Antibody Fv variants against a DUF86 domain-containing protein

Target, a DUF86 domain-containing protein from Bacteroidales: MSYNKELAINILKQIEKAILLIQNRTLEIHSASDFLTNPDNVEKLDAACMQFIAIGESLKGLDKVTNKELLSTDSNIPWSRIMGLRDIIAHHYFDIDAEEIWWIIENELEPLLKAVQAFIHKLSL

Starting Fv, numbered sequentially along each chain: VH: QVQLVQSGAEVKKPGASVKVSCKAFGYDVLDFAIHWVRQAPGQGLEWVGWIAMGSGNTRYAQKFQGRVTMTRDTSISTAYMELSRLRSDDTAVYYCARGLSEWSPGNLAYWGQGTMVTVSS VL: DIQMTQSPSSVSASVGDRVTIACQASQSVRKSLNWYQQRPGKAPQLLIYKASNLQSGVPSRFSGSGSGTDFTLTINSLQPEDFATYYCQQSLNAPFTFGGGTKLEIK

All structures and binding outcomes were computed predictions, not measurements.

1. The heavy A52V variant was predicted to bind the target more tightly than the starting design. In CDR-H2, alanine had rested against target W103, and valine kept that contact while also reaching target N107. The branched side chain probably filled the space beside the indole ring more fully. The change was carried forward.

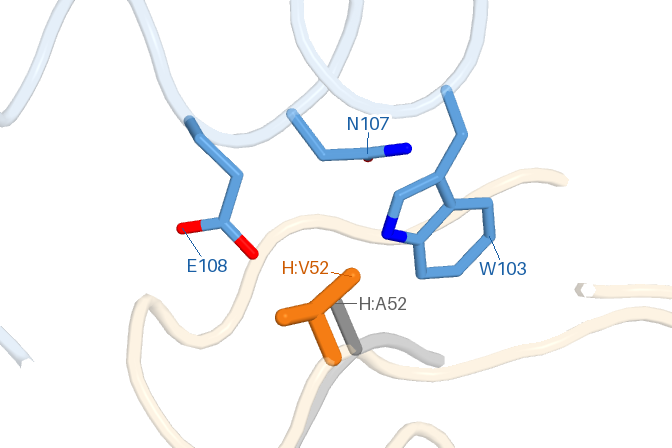
Heavy A52V, with the old side chain in gray, the new one in orange, and target W103, N107 and E108 in blue. Each close-up shows one of several predicted models, with close polar atoms joined by dashes; the text follows the consensus of the predictions, so the two can differ.

2. Versus the best design so far, heavy W103Y + light R30F + light S91R + light N93Y was predicted to bind far worse. Heavy W103 in CDR-H3 had lain against target R81, L85, E100, W103 and I104. Light R30 had contacted target L36, light S91 had grazed target E99, and light N93 had hydrogen-bonded to target A32 and S33. The variant could not be placed reliably on the target, and no single change could be blamed.

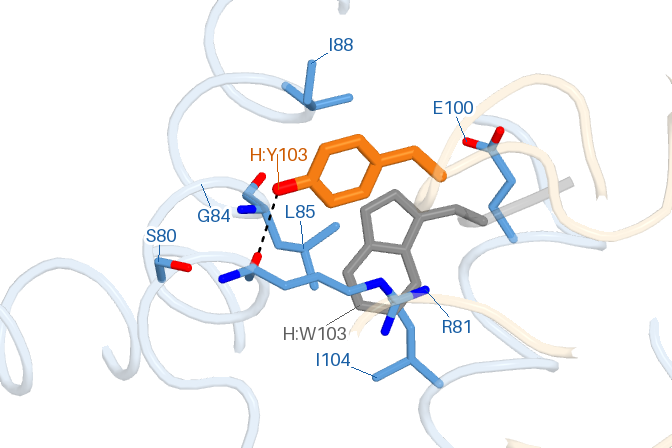
Heavy W103Y with target S80, R81, G84, L85, I88, E100 and I104.

3. Heavy W103K left the Fv a far weaker predicted binder, with no dependable model of the complex. Tryptophan had offered a broad ring to a partly hydrophobic patch that included target L85 and I104. A slender, charged lysine was presumably a poor substitute there.

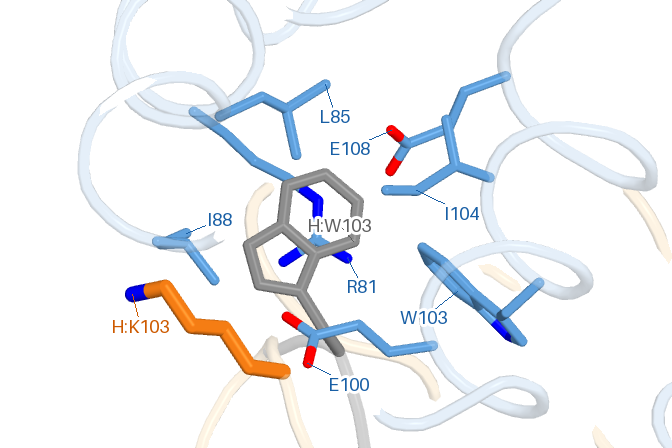
Heavy W103K among target R81, L85, I88, E100, W103 and I104.

4. Introducing heavy L30V + light N93D raised the predicted affinity. In CDR-L3, aspartate preserved the hydrogen bonds to the backbone of target A32 and S33 and to the S33 side chain, and added packing against S33. Heavy position 30 in CDR-H1 stayed peripheral, brushing target S75 instead of R81. Salt bridges from heavy D31 to target R81 and from light K50 to target E100 were lost, so the contacts did not fully explain the gain. Both changes were kept.

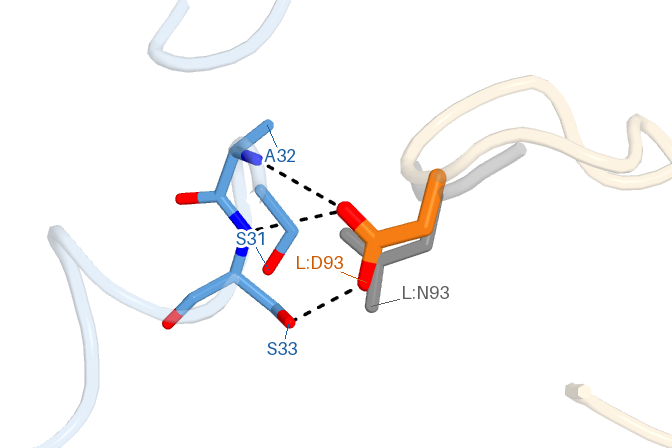
Light N93D beside target S31, A32 and S33.

5. Benchmarked against the best design so far, the light K50Y + light L92Y variant ranked far lower for predicted binding. Light K50 in CDR-L2 had formed salt bridges with target D97 and E99, and light L92 in CDR-L3 had leaned on target E99. No reliable binding arrangement emerged. Loss of the positive charge, crowding by the rings, or both may have been responsible.

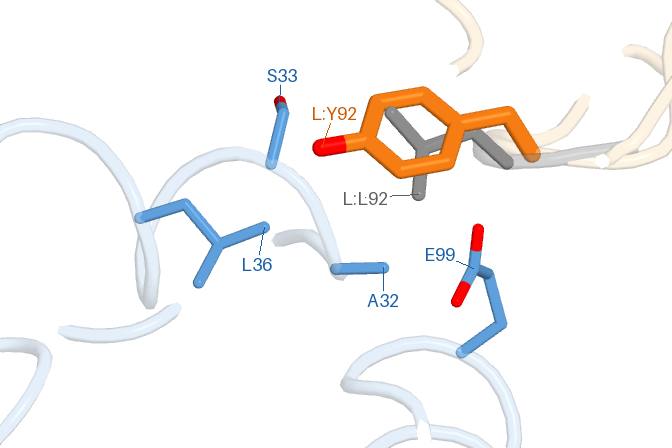
Light L92Y with target A32, S33, L36 and E99.

6. The heavy P105L variant formed a weaker predicted complex than the best design so far. This CDR-H3 leucine retained proline's contacts with target E99 and W103 and added a backbone hydrogen bond to target E100, plausibly through the amide hydrogen that proline lacks. However, heavy W103 exchanged contact with target E100 and I104 for G84, and heavy W50 lost target E106. In this background, the rearrangement may have outweighed the new bond.

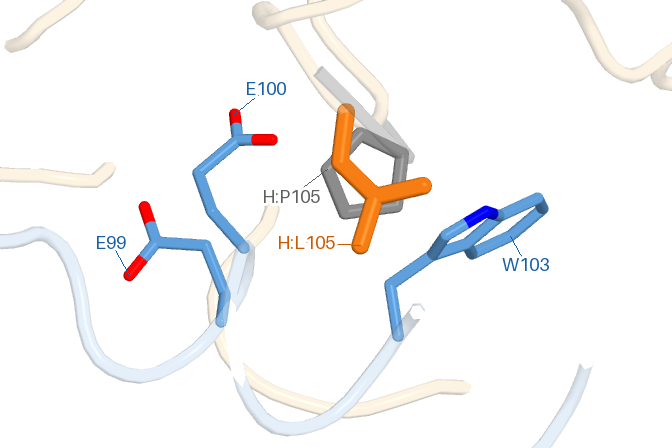
Heavy P105L next to target E99, E100 and W103.

7. Relative to the best design so far, heavy D31W + heavy N57Q bound worse in the model. The CDR-H1 tryptophan lay against target P78 and R81, but the backbone hydrogen bond from heavy position 31 to target R81 disappeared. In CDR-H2, glutamine hydrogen-bonded to the backbone of target E106 instead of N107. A new hydrogen bond from heavy W50 to target N107, and contact between light L92 and target S33, apparently did not compensate.

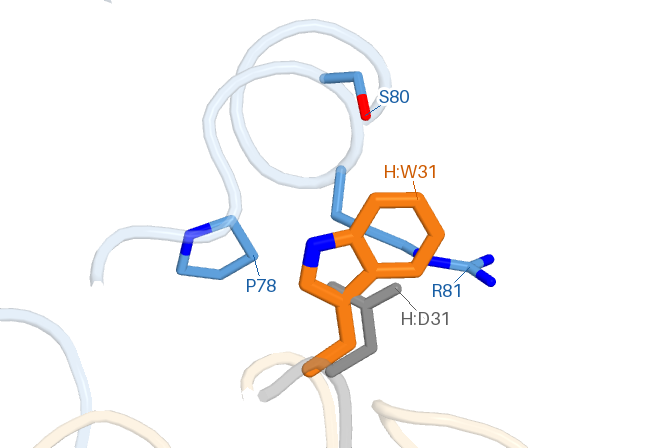
Heavy D31W near target P78, S80 and R81.

8. Heavy W103K + heavy S104H made the Fv a much weaker binder by prediction, and its position on the target was uncertain. Heavy S104 had only skimmed target E100, whereas heavy W103 had contacted target R81, L85, I88, E100, W103 and I104. Given variant 3, lysine in place of tryptophan was the likely cause, and histidine did not rescue it.

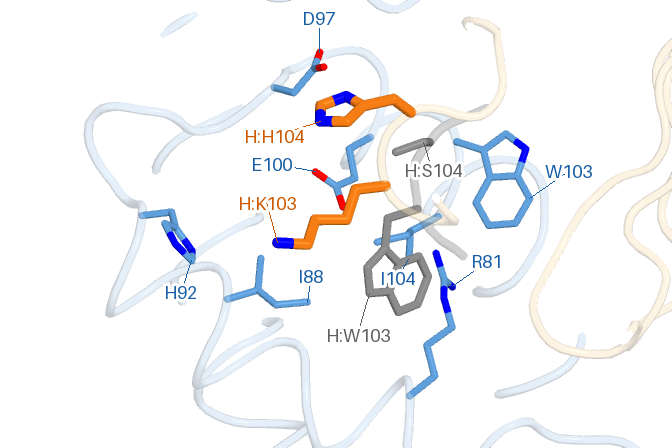
Heavy W103K + heavy S104H with target R81, I88, H92, D97, E100, W103 and I104.

9. Introducing light S32K kept the predicted affinity about the same. The CDR-L1 serine had hydrogen-bonded to target E99, while lysine lay along that residue and formed salt bridges with it and target D97. Light K50 meanwhile switched a salt bridge from target E99 to E100, suggesting that the lysines shared the acidic patch without net benefit. The change was not retained.

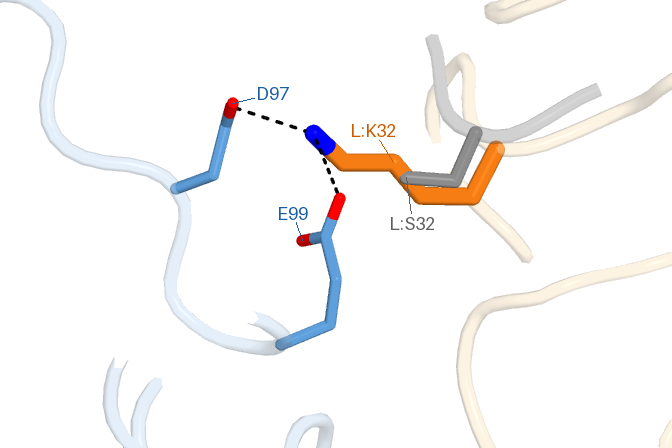
Light S32K with target D97 and E99.

10. Compared with the best design so far, heavy V52G + light R30Y + light K31D + light D93N ranked far lower for computed binding. Glycine lost valine's contact with target W103 and scarcely reached target N107. Light Y30 still met target L36, and light position 31 made no lasting contact before or after. Light N93 kept the hydrogen bonds but packed against target S31 instead of S33. The emptied space at heavy position 52 was a plausible contributor, consistent with variant 1, but was not tested alone.

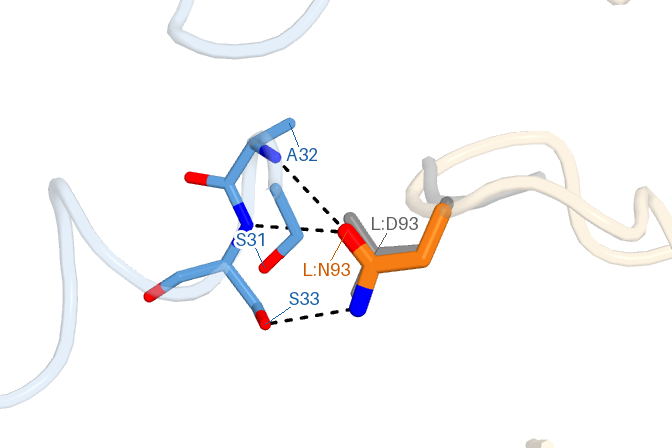
Light D93N beside target S31, A32 and S33.

11. The heavy S104R + heavy P105L + heavy G106R + light R30Y variant was predicted to bind more tightly than the best design so far. In CDR-H3, serine and glycine had made little or no contact. Heavy R104 now formed a salt bridge with target D97, while heavy R106 paired with target E100, lay against target E99 and hydrogen-bonded to its backbone. Heavy L105 again bonded to target E100, and heavy W103 shifted as in variant 6. In CDR-L1, tyrosine kept the contact with target L36 and added a hydrogen bond to its backbone. Because heavy P105L alone had been unfavorable, the gain probably depended on its companions, plausibly through charge pairing with the acidic patch. All four changes were carried forward.

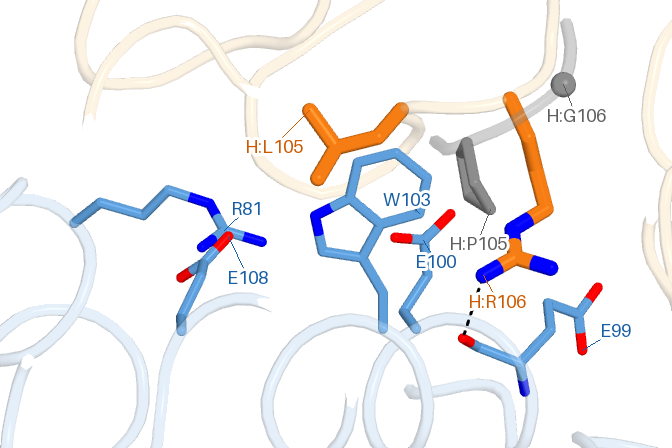
Heavy P105L + heavy G106R with target R81, E99, E100, W103 and E108.

12. Versus the best design so far, heavy V30Y was predicted to bind worse. Valine had lightly touched target S75, N76 and P78, and tyrosine packed more fully against S75 and N76. The contacts did not explain the decline.

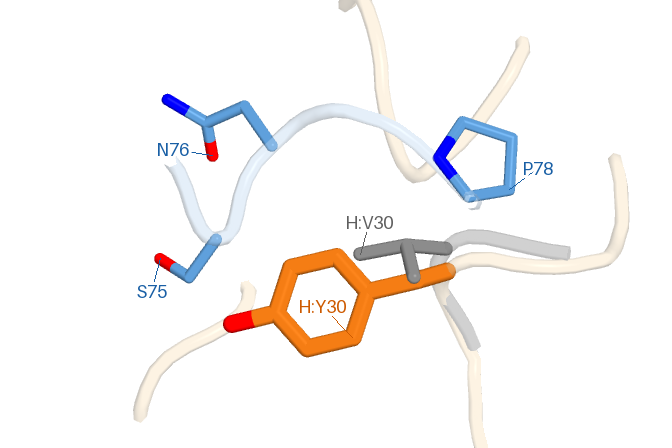
Heavy V30Y near target S75, N76 and P78.

13. Heavy W103Y + heavy R104S left the Fv a weaker predicted binder. Tyrosine preserved the packing against target R81, G84, L85 and I88 and hydrogen-bonded to the R81 backbone, so another aromatic ring could apparently occupy this site. Serine gave up the salt bridge to target D97. Light K50 also lost its salt bridge to target E99, and light L92 its contact with target A32. Reduced charge pairing may have contributed, although the effects of the changes could not be separated.

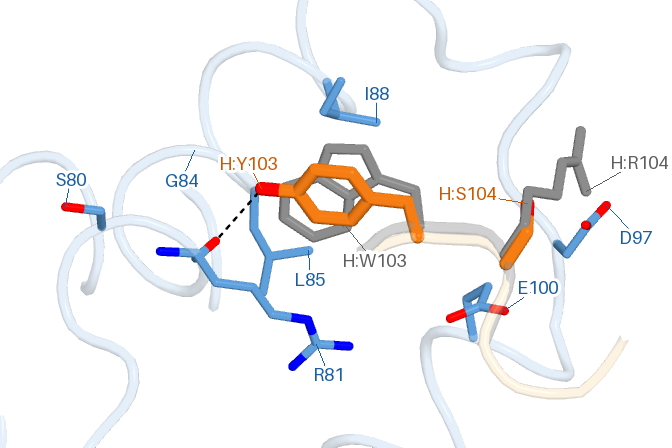
Heavy W103Y + heavy R104S with target R81, G84, L85, I88, D97 and E100.

14. Introducing light Y30T + light D93H lowered the expected affinity. The shorter threonine lost both the packing and the hydrogen bond at target L36. Histidine still bonded to target S33 but no longer to the backbone of target A32 and S33. Heavy W50 lost target E106 and N107 and light K50 lost target E99, while heavy V30 and T74 gained contacts around target N76. This suggested that the Fv had shifted as its light-chain hold loosened.

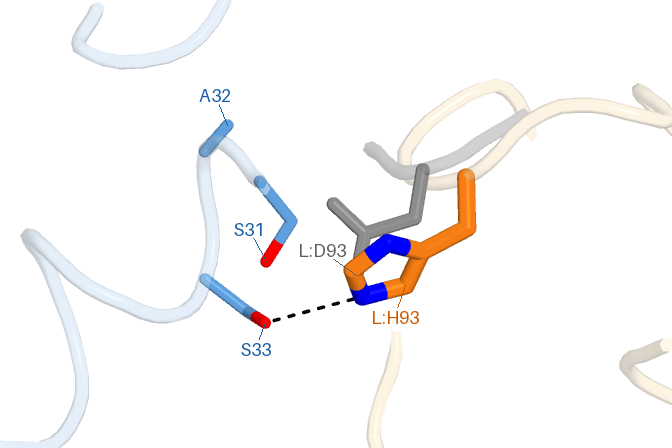
Light D93H beside target S31, A32 and S33.

The best design overall was variant 11, which carried heavy L30V + A52V + S104R + P105L + G106R and light R30Y + N93D. It was predicted to bind far better than the starting Fv, and its interface was modelled with confidence.

Final sequence: VH: QVQLVQSGAEVKKPGASVKVSCKAFGYDVVDFAIHWVRQAPGQGLEWVGWIVMGSGNTRYAQKFQGRVTMTRDTSISTAYMELSRLRSDDTAVYYCARGLSEWRLRNLAYWGQGTMVTVSS VL: DIQMTQSPSSVSASVGDRVTIACQASQSVYKSLNWYQQRPGKAPQLLIYKASNLQSGVPSRFSGSGSGTDFTLTINSLQPEDFATYYCQQSLDAPFTFGGGTKLEIK

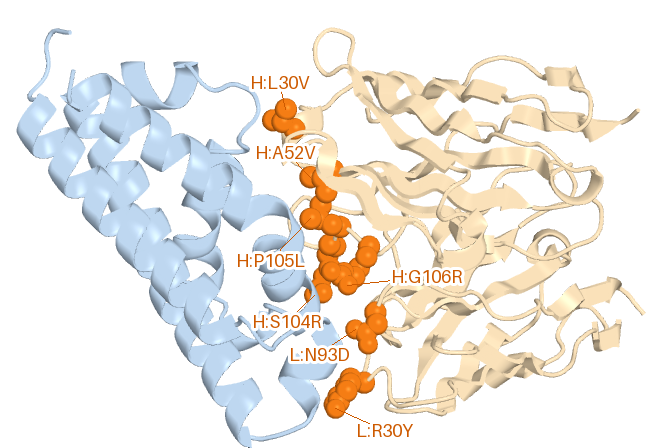
The final complex, with the target in pale blue, the Fv in pale orange and side chains that differ from the start as orange spheres.

The predictions favored a large aromatic residue at heavy position 103, with tryptophan best supported, against target R81, G84, L85 and I88. Around target W103 and N107, they favored valine at heavy position 52, alongside heavy W50. The acidic patch of target D97, E99 and E100 suited the positive side chains of heavy R104, heavy R106 and light K50, and heavy R59 paired with target E106. Tyrosine at light position 30 and aspartate at light position 93 combined packing with hydrogen bonds to the target backbone at L36 and at A32 and S33, respectively. Several of these preferences rested on changes made together.

The predictions argued against lysine at heavy position 103, tyrosine at heavy position 30, heavy P105L on its own, and paired tyrosines at light positions 50 and 92. They also disfavored the combinations that removed the side chain at heavy position 52 or the light chain's hydrogen bonds to the target backbone. An extra positive charge at light position 32 brought no predicted gain.